The target is a heavy-metal resistance protein from Tepidimonas taiwanensis.

Target sequence: MGTMATMARWSTAAALVAALAAPAAWAYGGKGMHGPMGMDGGPMMGAPMMEDGARRERMLERMAERLQLKPEQREQVRALAERSAQAMRPLHEEMRQLREEQRKLWQAPQLDEAAIAALRERTLRLHERIVTQREQAMLEMARILTPEQRQRMAQGFGEHRRHGHHGPAR

Starting minibinder sequence: SEEEDEEIDEMFDQAHEKIKEVIERRFGDSISEEEKEILVMQLYMLLFLPMLQNGFDADDDEEVDRKVEEFLDDIL

Predicted structure:
Amino acid sequence: MGTMATMARWSTAAALVAALAAPAAWAYGGKGMHGPMGMDGGPMMGAPMMEDGARRERMLERMAERLQLKPEQREQVRALAERSAQAMRPLHEEMRQLREEQRKLWQAPQLDEAAIAALRERTLRLHERIVTQREQAMLEMARILTPEQRQRMAQGFGEHRRHGHHGPAR
Amino acid sequence: SEEEDEEIDEMFDQAHEKIKEVIERRFGDSISEEEKEILVMQLYMLLFLPMLQNGFDADDDEEVDRKVEEFLDDIL
Repeated sequence: MGTMATMARWSTAAALVAALAAPAAWAYGGKGMHGPMGMDGGPMMGAPMMEDGARRERMLERMAERLQLKPEQREQVRALAERSAQAMRPLHEEMRQLREEQRKLWQAPQLDEAAIAALRERTLRLHERIVTQREQAMLEMARILTPEQRQRMAQGFGEHRRHGHHGPAR
Repeated sequence: SEEEDEEIDEMFDQAHEKIKEVIERRFGDSISEEEKEILVMQLYMLLFLPMLQNGFDADDDEEVDRKVEEFLDDIL
């Protein structure tokens, strides 16, 4: 009887930890080699900060309207997004390098087991840094928002659900 | 433009709905509604910053769903 409630609490904690650890495949541009996602930009991990600053600003503007951010909160979110991207970019670049090294080691005619084990250790430490950066960024975001704004985020940014059915205008 | 605003709003709504759907599918009977709301908030905060920085085609519904699903499948 109480087992389900106990499992639910442990599952919630495990889900949060796993979410912080999740690989950022789309932050890596992990769409493979021919997503039509803005062309040559598809492969670069977190790279296209300069790709379209206008679109980034529109996204921030839409978020600010939906969460009712004050102007200073909007600036704090913008600065946080920039700091987070700057902190994550070298981590994503190193992860890509480690994946390339892994491919070389496993395709080699002779398997260098000591090098494979060392690569695993480096990858685990890098993953820990990624998780730490994600958690720090999430906590900073939470501190910028009021409790009411955090609740709006949980509920889909307020009550204005999209029923619009005009088809994607593209 | 207003068309871009609608696409971006739709992307936010779609990502939110996908997160809720995955949480319900994986934990629906195991956690309370309050716990689900907390998870939705946390997962959306976790995804929003890279979404803002990396961008993706807001008018490609399948890409938004796929990226959110891939992220959550890796962790759940």

All structures and effects described here come from computation, and none has been checked by experiment.

The first variant carries Leu47→Lys in the binder's second helix, and computed binding goes down sharply. Leu47 rests against the target's Trp26, whereas with lysine the complex cannot be modelled reliably. A charge probably suits this nonpolar stretch of helix poorly. The starting design remains the reference, the best design so far, on which each variant is built.

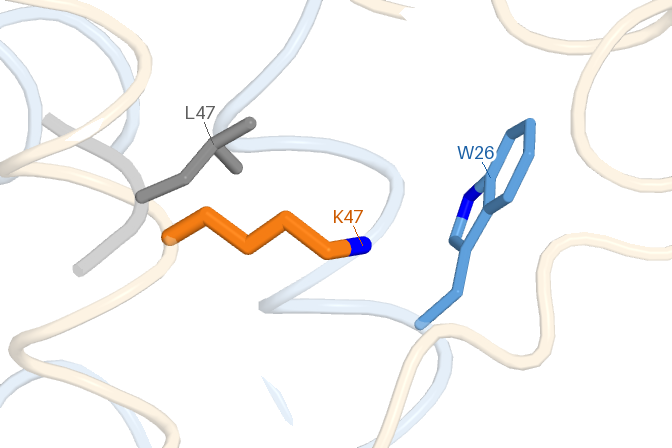
Leu47→Lys near target Trp26, with the old side chain gray, the new one orange and target residues blue. Throughout, dashed lines are the polar contacts of just the one model drawn; the description keeps to bonds found in a majority of the models.

Ile8→Pro in the first helix, together with Phe56→Leu in the loop after the second, is predicted to be deleterious. Ile8 lies against target Arg58, Met59 and Arg62, while proline keeps only a backbone hydrogen bond to Arg62. Leu56 still meets target Trp26. Lost packing and proline's tendency to disrupt helices are plausible causes, although the two substitutions are not separated.

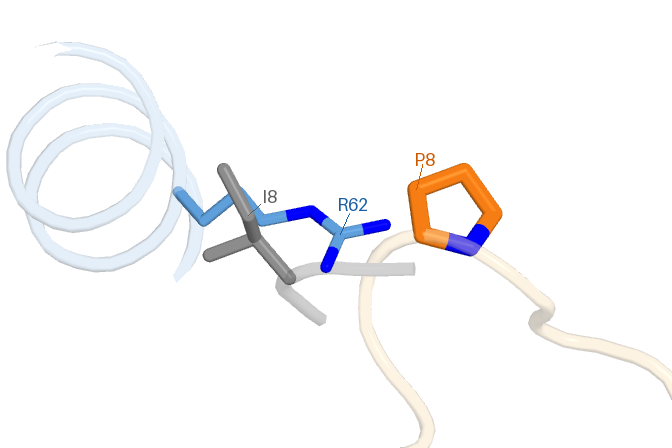
Ile8→Pro beside target Arg62, with the old binder superimposed on the new pose.

With Met41→Tyr and Asn54→Phe, both in the second helix, the modelled interaction gets much weaker. Met41 fits against target Arg150 and Ala154, and Asn54 only grazes target Trp26. The variant has no dependable binding arrangement, so it is unclear whether either ring is simply too bulky.

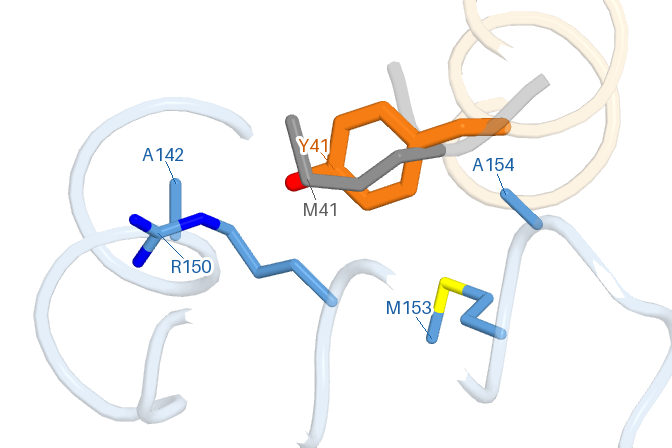
Met41→Tyr with target Ala142, Arg150, Met153 and Ala154.

Combining Ser1→Val at the N-terminus with Glu7→Tyr in the first helix is computed to be unfavorable. Ser1 brushes target Arg58, and Val1 makes a backbone hydrogen bond to it. Neither side chain at position 7 has a lasting partner. The binder moves, but these contacts do not explain the loss.

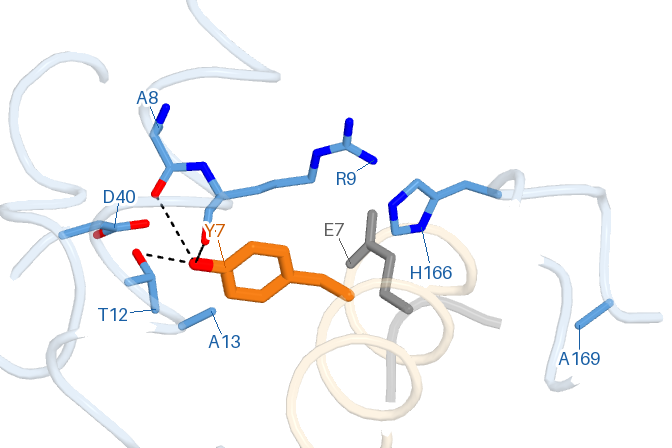
Glu7→Tyr with target residues including Arg9, Thr12 and His166.

Phe27→Ala in the first helix and Gln42→Phe in the second make computed binding go down. Position 27 trades target Ala15 for Leu20. Gln42 touches target Leu16 and Met138, while its replacement reaches Trp10, Ala13, Val17 and Met138. As the binder resettles, its Phe12, Val40 and Leu52 each lose a contact, which may outweigh what the new ring adds.

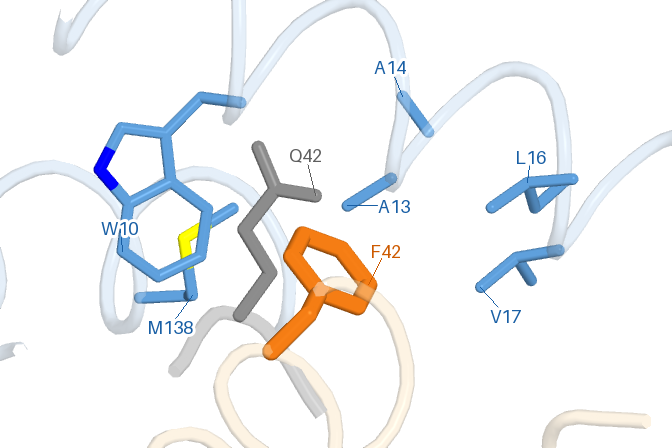
Gln42→Phe among target Trp10, Ala13, Leu16, Val17 and Met138.

The pairing of Glu37→Leu in the second helix with Ile75→Val in the third is predicted to be beneficial. Position 37 gives up a hydrogen bond to target Gln151 for light contact with Ala154. Position 75 leaves target Ala18, Ala19 and Ala22 for Arg134, which also gains a salt bridge from binder Asp74. Binder Asp9 adds a backbone hydrogen bond to target Arg66. The gain may come from this repositioning, and the variant becomes the reference.

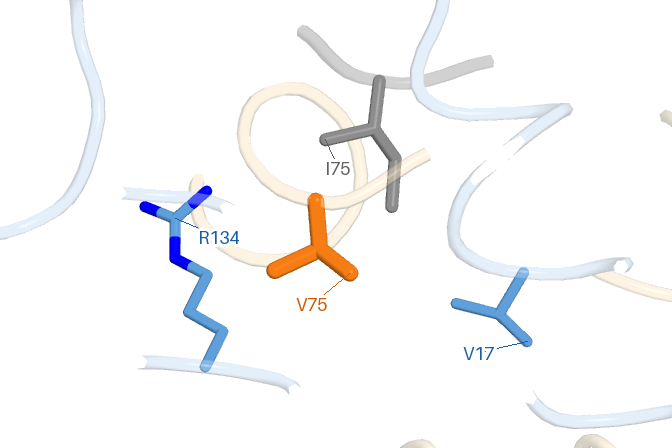
Ile75→Val with target Val17 and Arg134, the old binder overlaid on the new pose.

The modelled interaction gets weaker with Phe27→Tyr and, in the second helix, Gln53→Arg. Phe27 now contacts target Leu20, which tyrosine fails to hold. Arg53 keeps glutamine's contact with target Ala85 and adds a salt bridge to Glu82 and a backbone hydrogen bond to Arg56. However, binder Asp9 loses its hydrogen bond to target Arg66, and binder Leu52 its packing with target Arg56. A new salt bridge does not guarantee a better design.

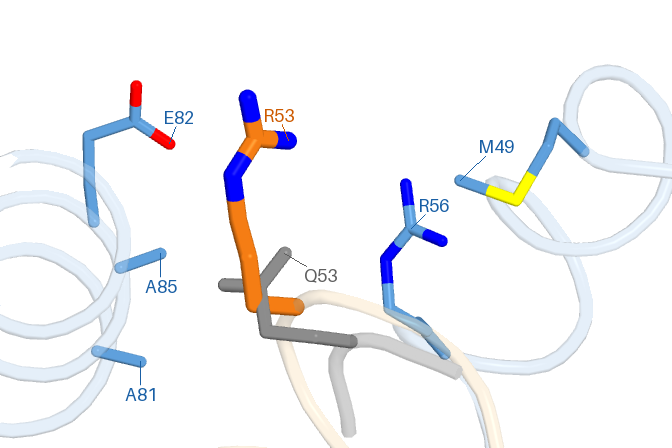
Gln53→Arg with target Arg56, Ala81, Glu82 and Ala85.

Computed binding goes up with the single loop substitution Asp57→Glu. Aspartate has no consistent partner, whereas glutamate lies against target Arg55. The extra methylene probably supplies the reach, and the acid suits an arginine-rich surface, though no salt bridge is seen. In the adjusted complex, binder Phe56 gains contact with target Met59 and binder Met11 loses it. Glu57 joins the reference.

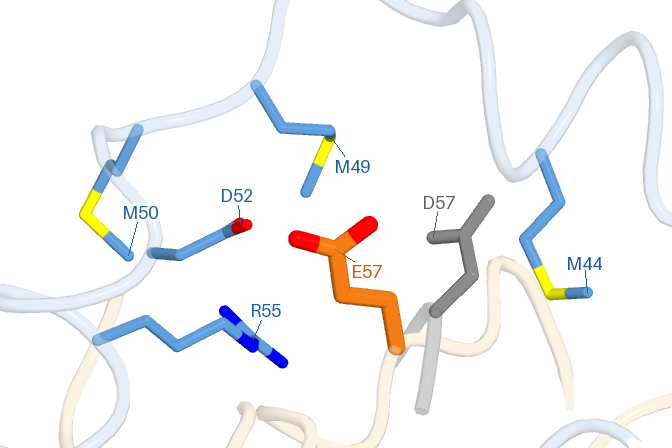
Asp57→Glu near target Asp52 and Arg55, with the old binder superimposed on the new pose.

Phe12→Arg in the first helix, with Leu76→Val at the C-terminus, is computed to be strongly unfavorable. Phe12 nestles among target Met59, Arg62, Met63 and Arg66, while Leu76 has no regular partner in the reference. The variant cannot be placed with confidence. The likelier culprit is Arg12, which would bring positive charge between two target arginines and remove a hydrophobic contact.

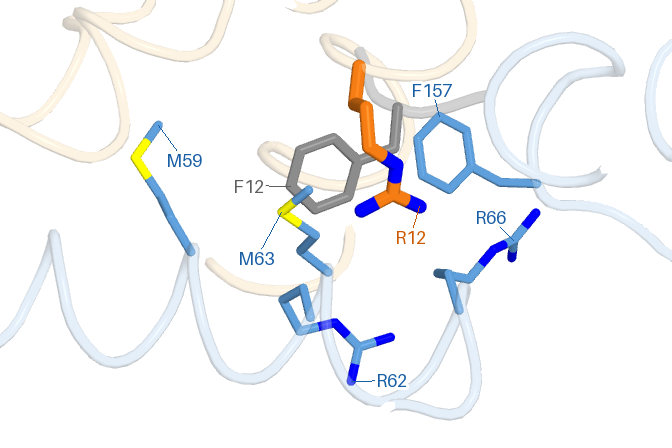
Phe12→Arg with target Met59, Arg62, Met63, Arg66 and Phe157.

Glu4→Arg in the first helix plus Leu52→Val in the second is predicted to be neutral, so the reference stays. Position 4 loses its salt bridge to target Arg58. Leu52 touches target Met59, Leu60 and Ala81, and valine retains only Leu60. New contacts from binder Met45, Phe48 and Gln53 may compensate.

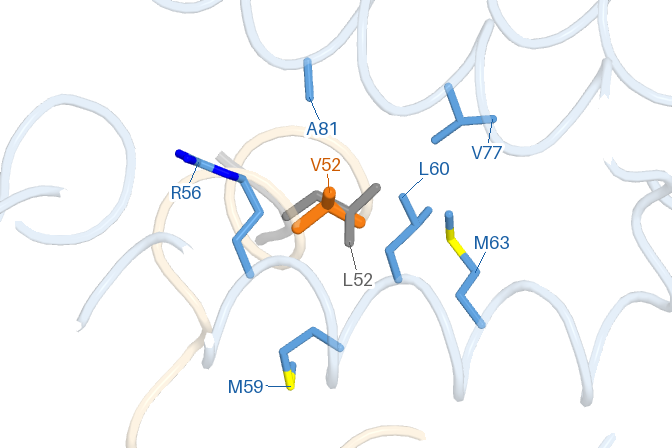
Leu52→Val with target Met59, Leu60, Met63 and Ala81.

Computed binding is also essentially unchanged by Phe12→Leu and Glu17→Asp, both in the first helix, and neither is kept. Leucine holds only target Met63 out of the ring's four partners, and position 17 stays clear of the target. Binder Phe48, Leu52 and Gln53 pick up contacts. Position 12 seems to need hydrophobicity more than an aromatic ring.

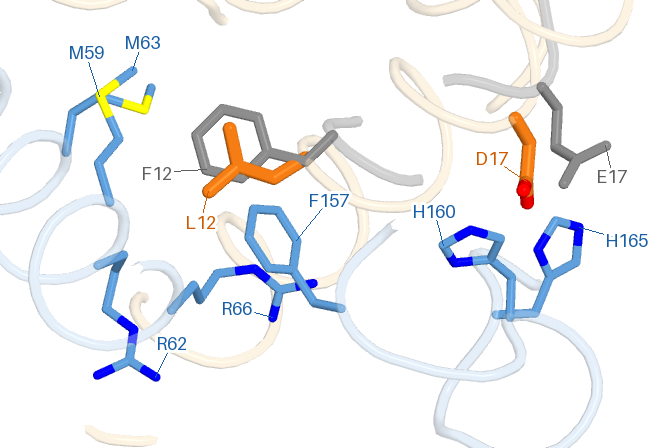
Phe12→Leu and Glu17→Asp with target residues including Met59, Arg62, Met63 and Arg66.

Leu46→Tyr in the second helix and Gly55→Lys in the following loop are predicted to be highly deleterious. Tyrosine preserves leucine's contacts with target Arg134 and Met138, adding a hydrogen bond to Arg134. Gly55 makes a backbone hydrogen bond to target Arg55, but lysine merely skims target Gly30 and Lys31, and binder Phe56 loses its own bond to Arg55. The loop may depend on glycine's flexibility, though tyrosine's bulk could also contribute.

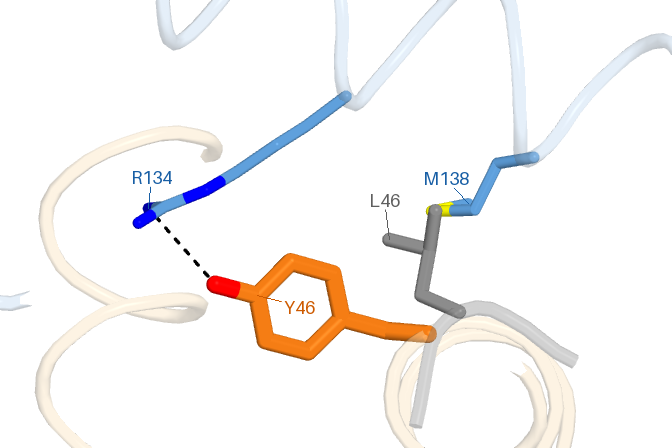
Leu46→Tyr beside target Arg134 and Met138.

For Phe56→Ile with Val75→Phe, the modelled interaction gets far weaker. Phe56 touches target Trp26 and Met59 and makes a backbone hydrogen bond to Arg55, and isoleucine maintains none of this. Phe75 leaves target Arg134 for Thr12 and Ala15. Two separate attachment points are disturbed, and either could account for the drop.

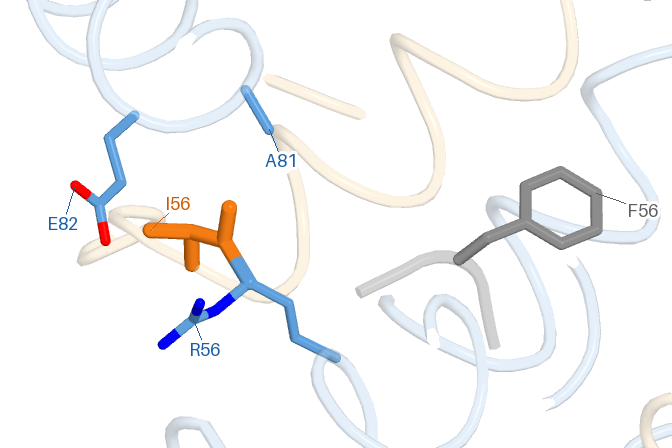
Phe56→Ile with target Arg56, Ala81 and Glu82, the old binder overlaid on the new pose.

Pro50→His and Gln53→Ala, both in the second helix, are together computed to be favorable. His50 gives up proline's contact with target Trp26. Gln53 rests on target Ala85, while alanine sits lightly near Arg56, Ala81, Ala85 and Arg89. Binder Phe48 gains target Leu60 and Met141, and binder Gln42 gains Val17, although binder Tyr44 and Phe56 each lose a contact. Removing a proline and trimming a side chain may let the helix seat better. Both substitutions enter the reference.

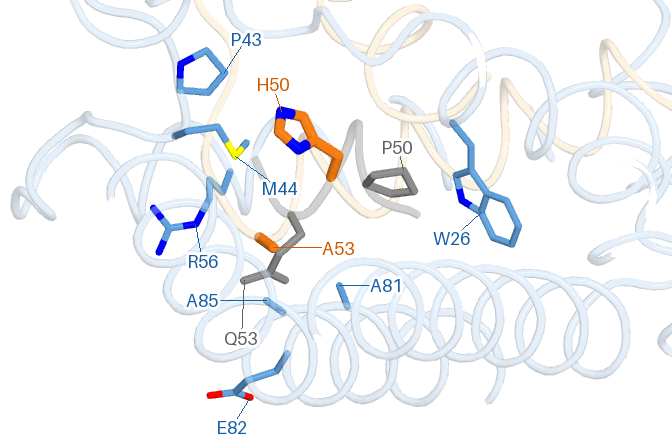
Pro50→His and Gln53→Ala with target Trp26, Arg56, Ala81 and Ala85.

Computed binding goes down steeply with Leu52→Asp and Phe56→Val. Aspartate forms a salt bridge with target Arg56 but abandons leucine's contacts with Met59, Leu60 and Ala81. Val56 loses the backbone hydrogen bond to target Arg55. Since valine at 52 is tolerated in an earlier variant, a charge in this hydrophobic patch is a likely problem, possibly compounded by the loop change.

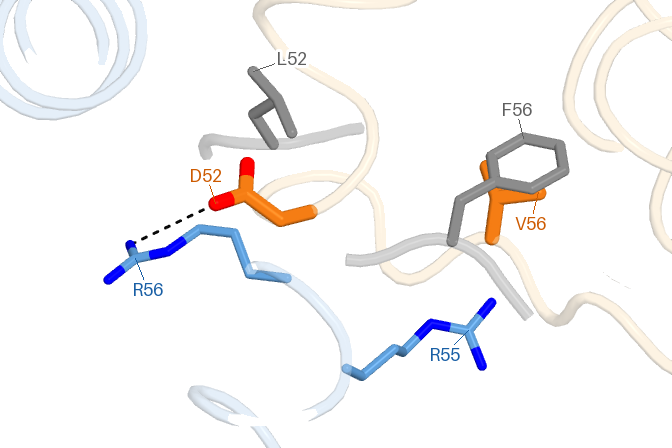
Leu52→Asp and Phe56→Val with target Arg55 and Arg56, the old binder superimposed on the new pose.

On its own, Ile8→Lys is predicted to be severely deleterious. Isoleucine lies against target Arg58, Met59 and Arg62, whereas lysine finds no stable partner. Binder Asp5 also loses its salt bridge to target Arg58, and binder Tyr44 and Phe48 lose contacts with target Met63 and Leu60. Repulsion from the arginines probably adds to the loss of packing that proline also causes here.

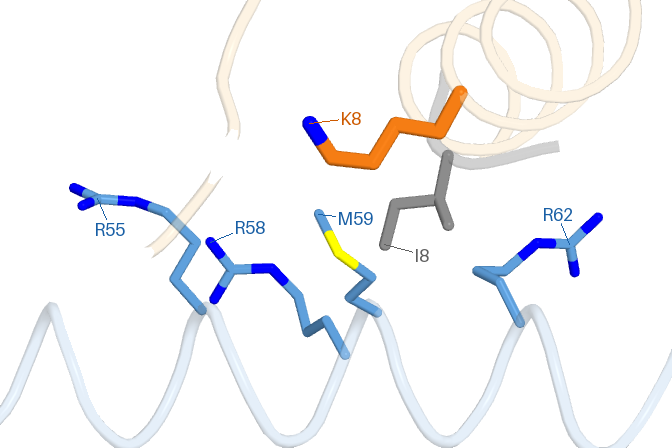
Ile8→Lys with target Arg55, Arg58, Met59 and Arg62.

The best design overall carries Glu37→Leu, Pro50→His, Gln53→Ala, Asp57→Glu and Ile75→Val. Its interface is modelled with confidence, and its predicted binding is far stronger than that of the starting design.

Final sequence: SEEEDEEIDEMFDQAHEKIKEVIERRFGDSISEEEKLILVMQLYMLLFLHMLANGFEADDDEEVDRKVEEFLDDVL

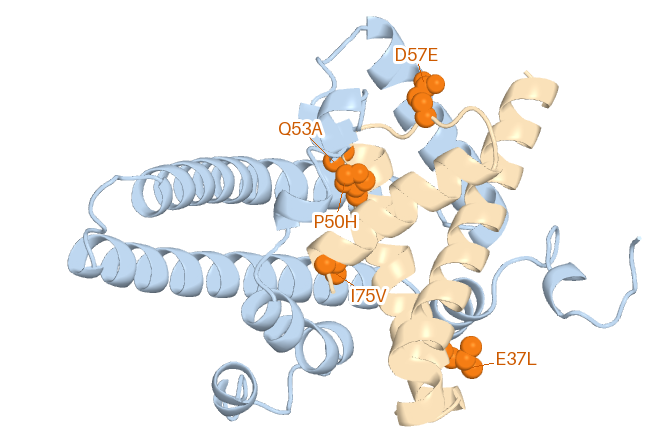
The final complex, with the target pale blue, the binder pale orange and side chains that differ from the start as orange spheres.

Against this target, the predictions favor a hydrophobic center bordered by acidic residues. On the binder's first helix, Ile8 and a nonpolar residue at 12, phenylalanine or leucine, cover the target patch around Met59 and Met63. Binder Asp5, Asp9 and Asp13 pair with target Arg58, Arg62 and Arg66, and binder His16 hydrogen-bonds to the target backbone near Ala154.

The second helix supplies most of the nonpolar surface. Its Met41, Tyr44, Met45, Leu46, Phe48, Leu49 and Leu52 meet target residues including Leu60, Met63, Ala81, Met138, Met141 and Met153, though several of these binder positions are never varied. The predictions also favor keeping binder Leu47, and pairing alanine at 53 with histidine at 50. At the edges, they prefer binder Gly55, Phe56 and Glu57 near target Arg55, and binder Asp74 and Val75 at target Arg134.

The models argue against positive charge at binder positions 8, 12 and 47, an acid at 52, proline at 8 and smaller aliphatic residues at 56. They also disfavor the variants with new aromatic rings at 41, 42, 46, 54 or 75. Apart from the lysines at 8 and 47, these warnings come from paired substitutions and are less certain. Throughout, an added salt bridge or hydrogen bond is not enough to improve predicted binding when established contacts are lost along with it.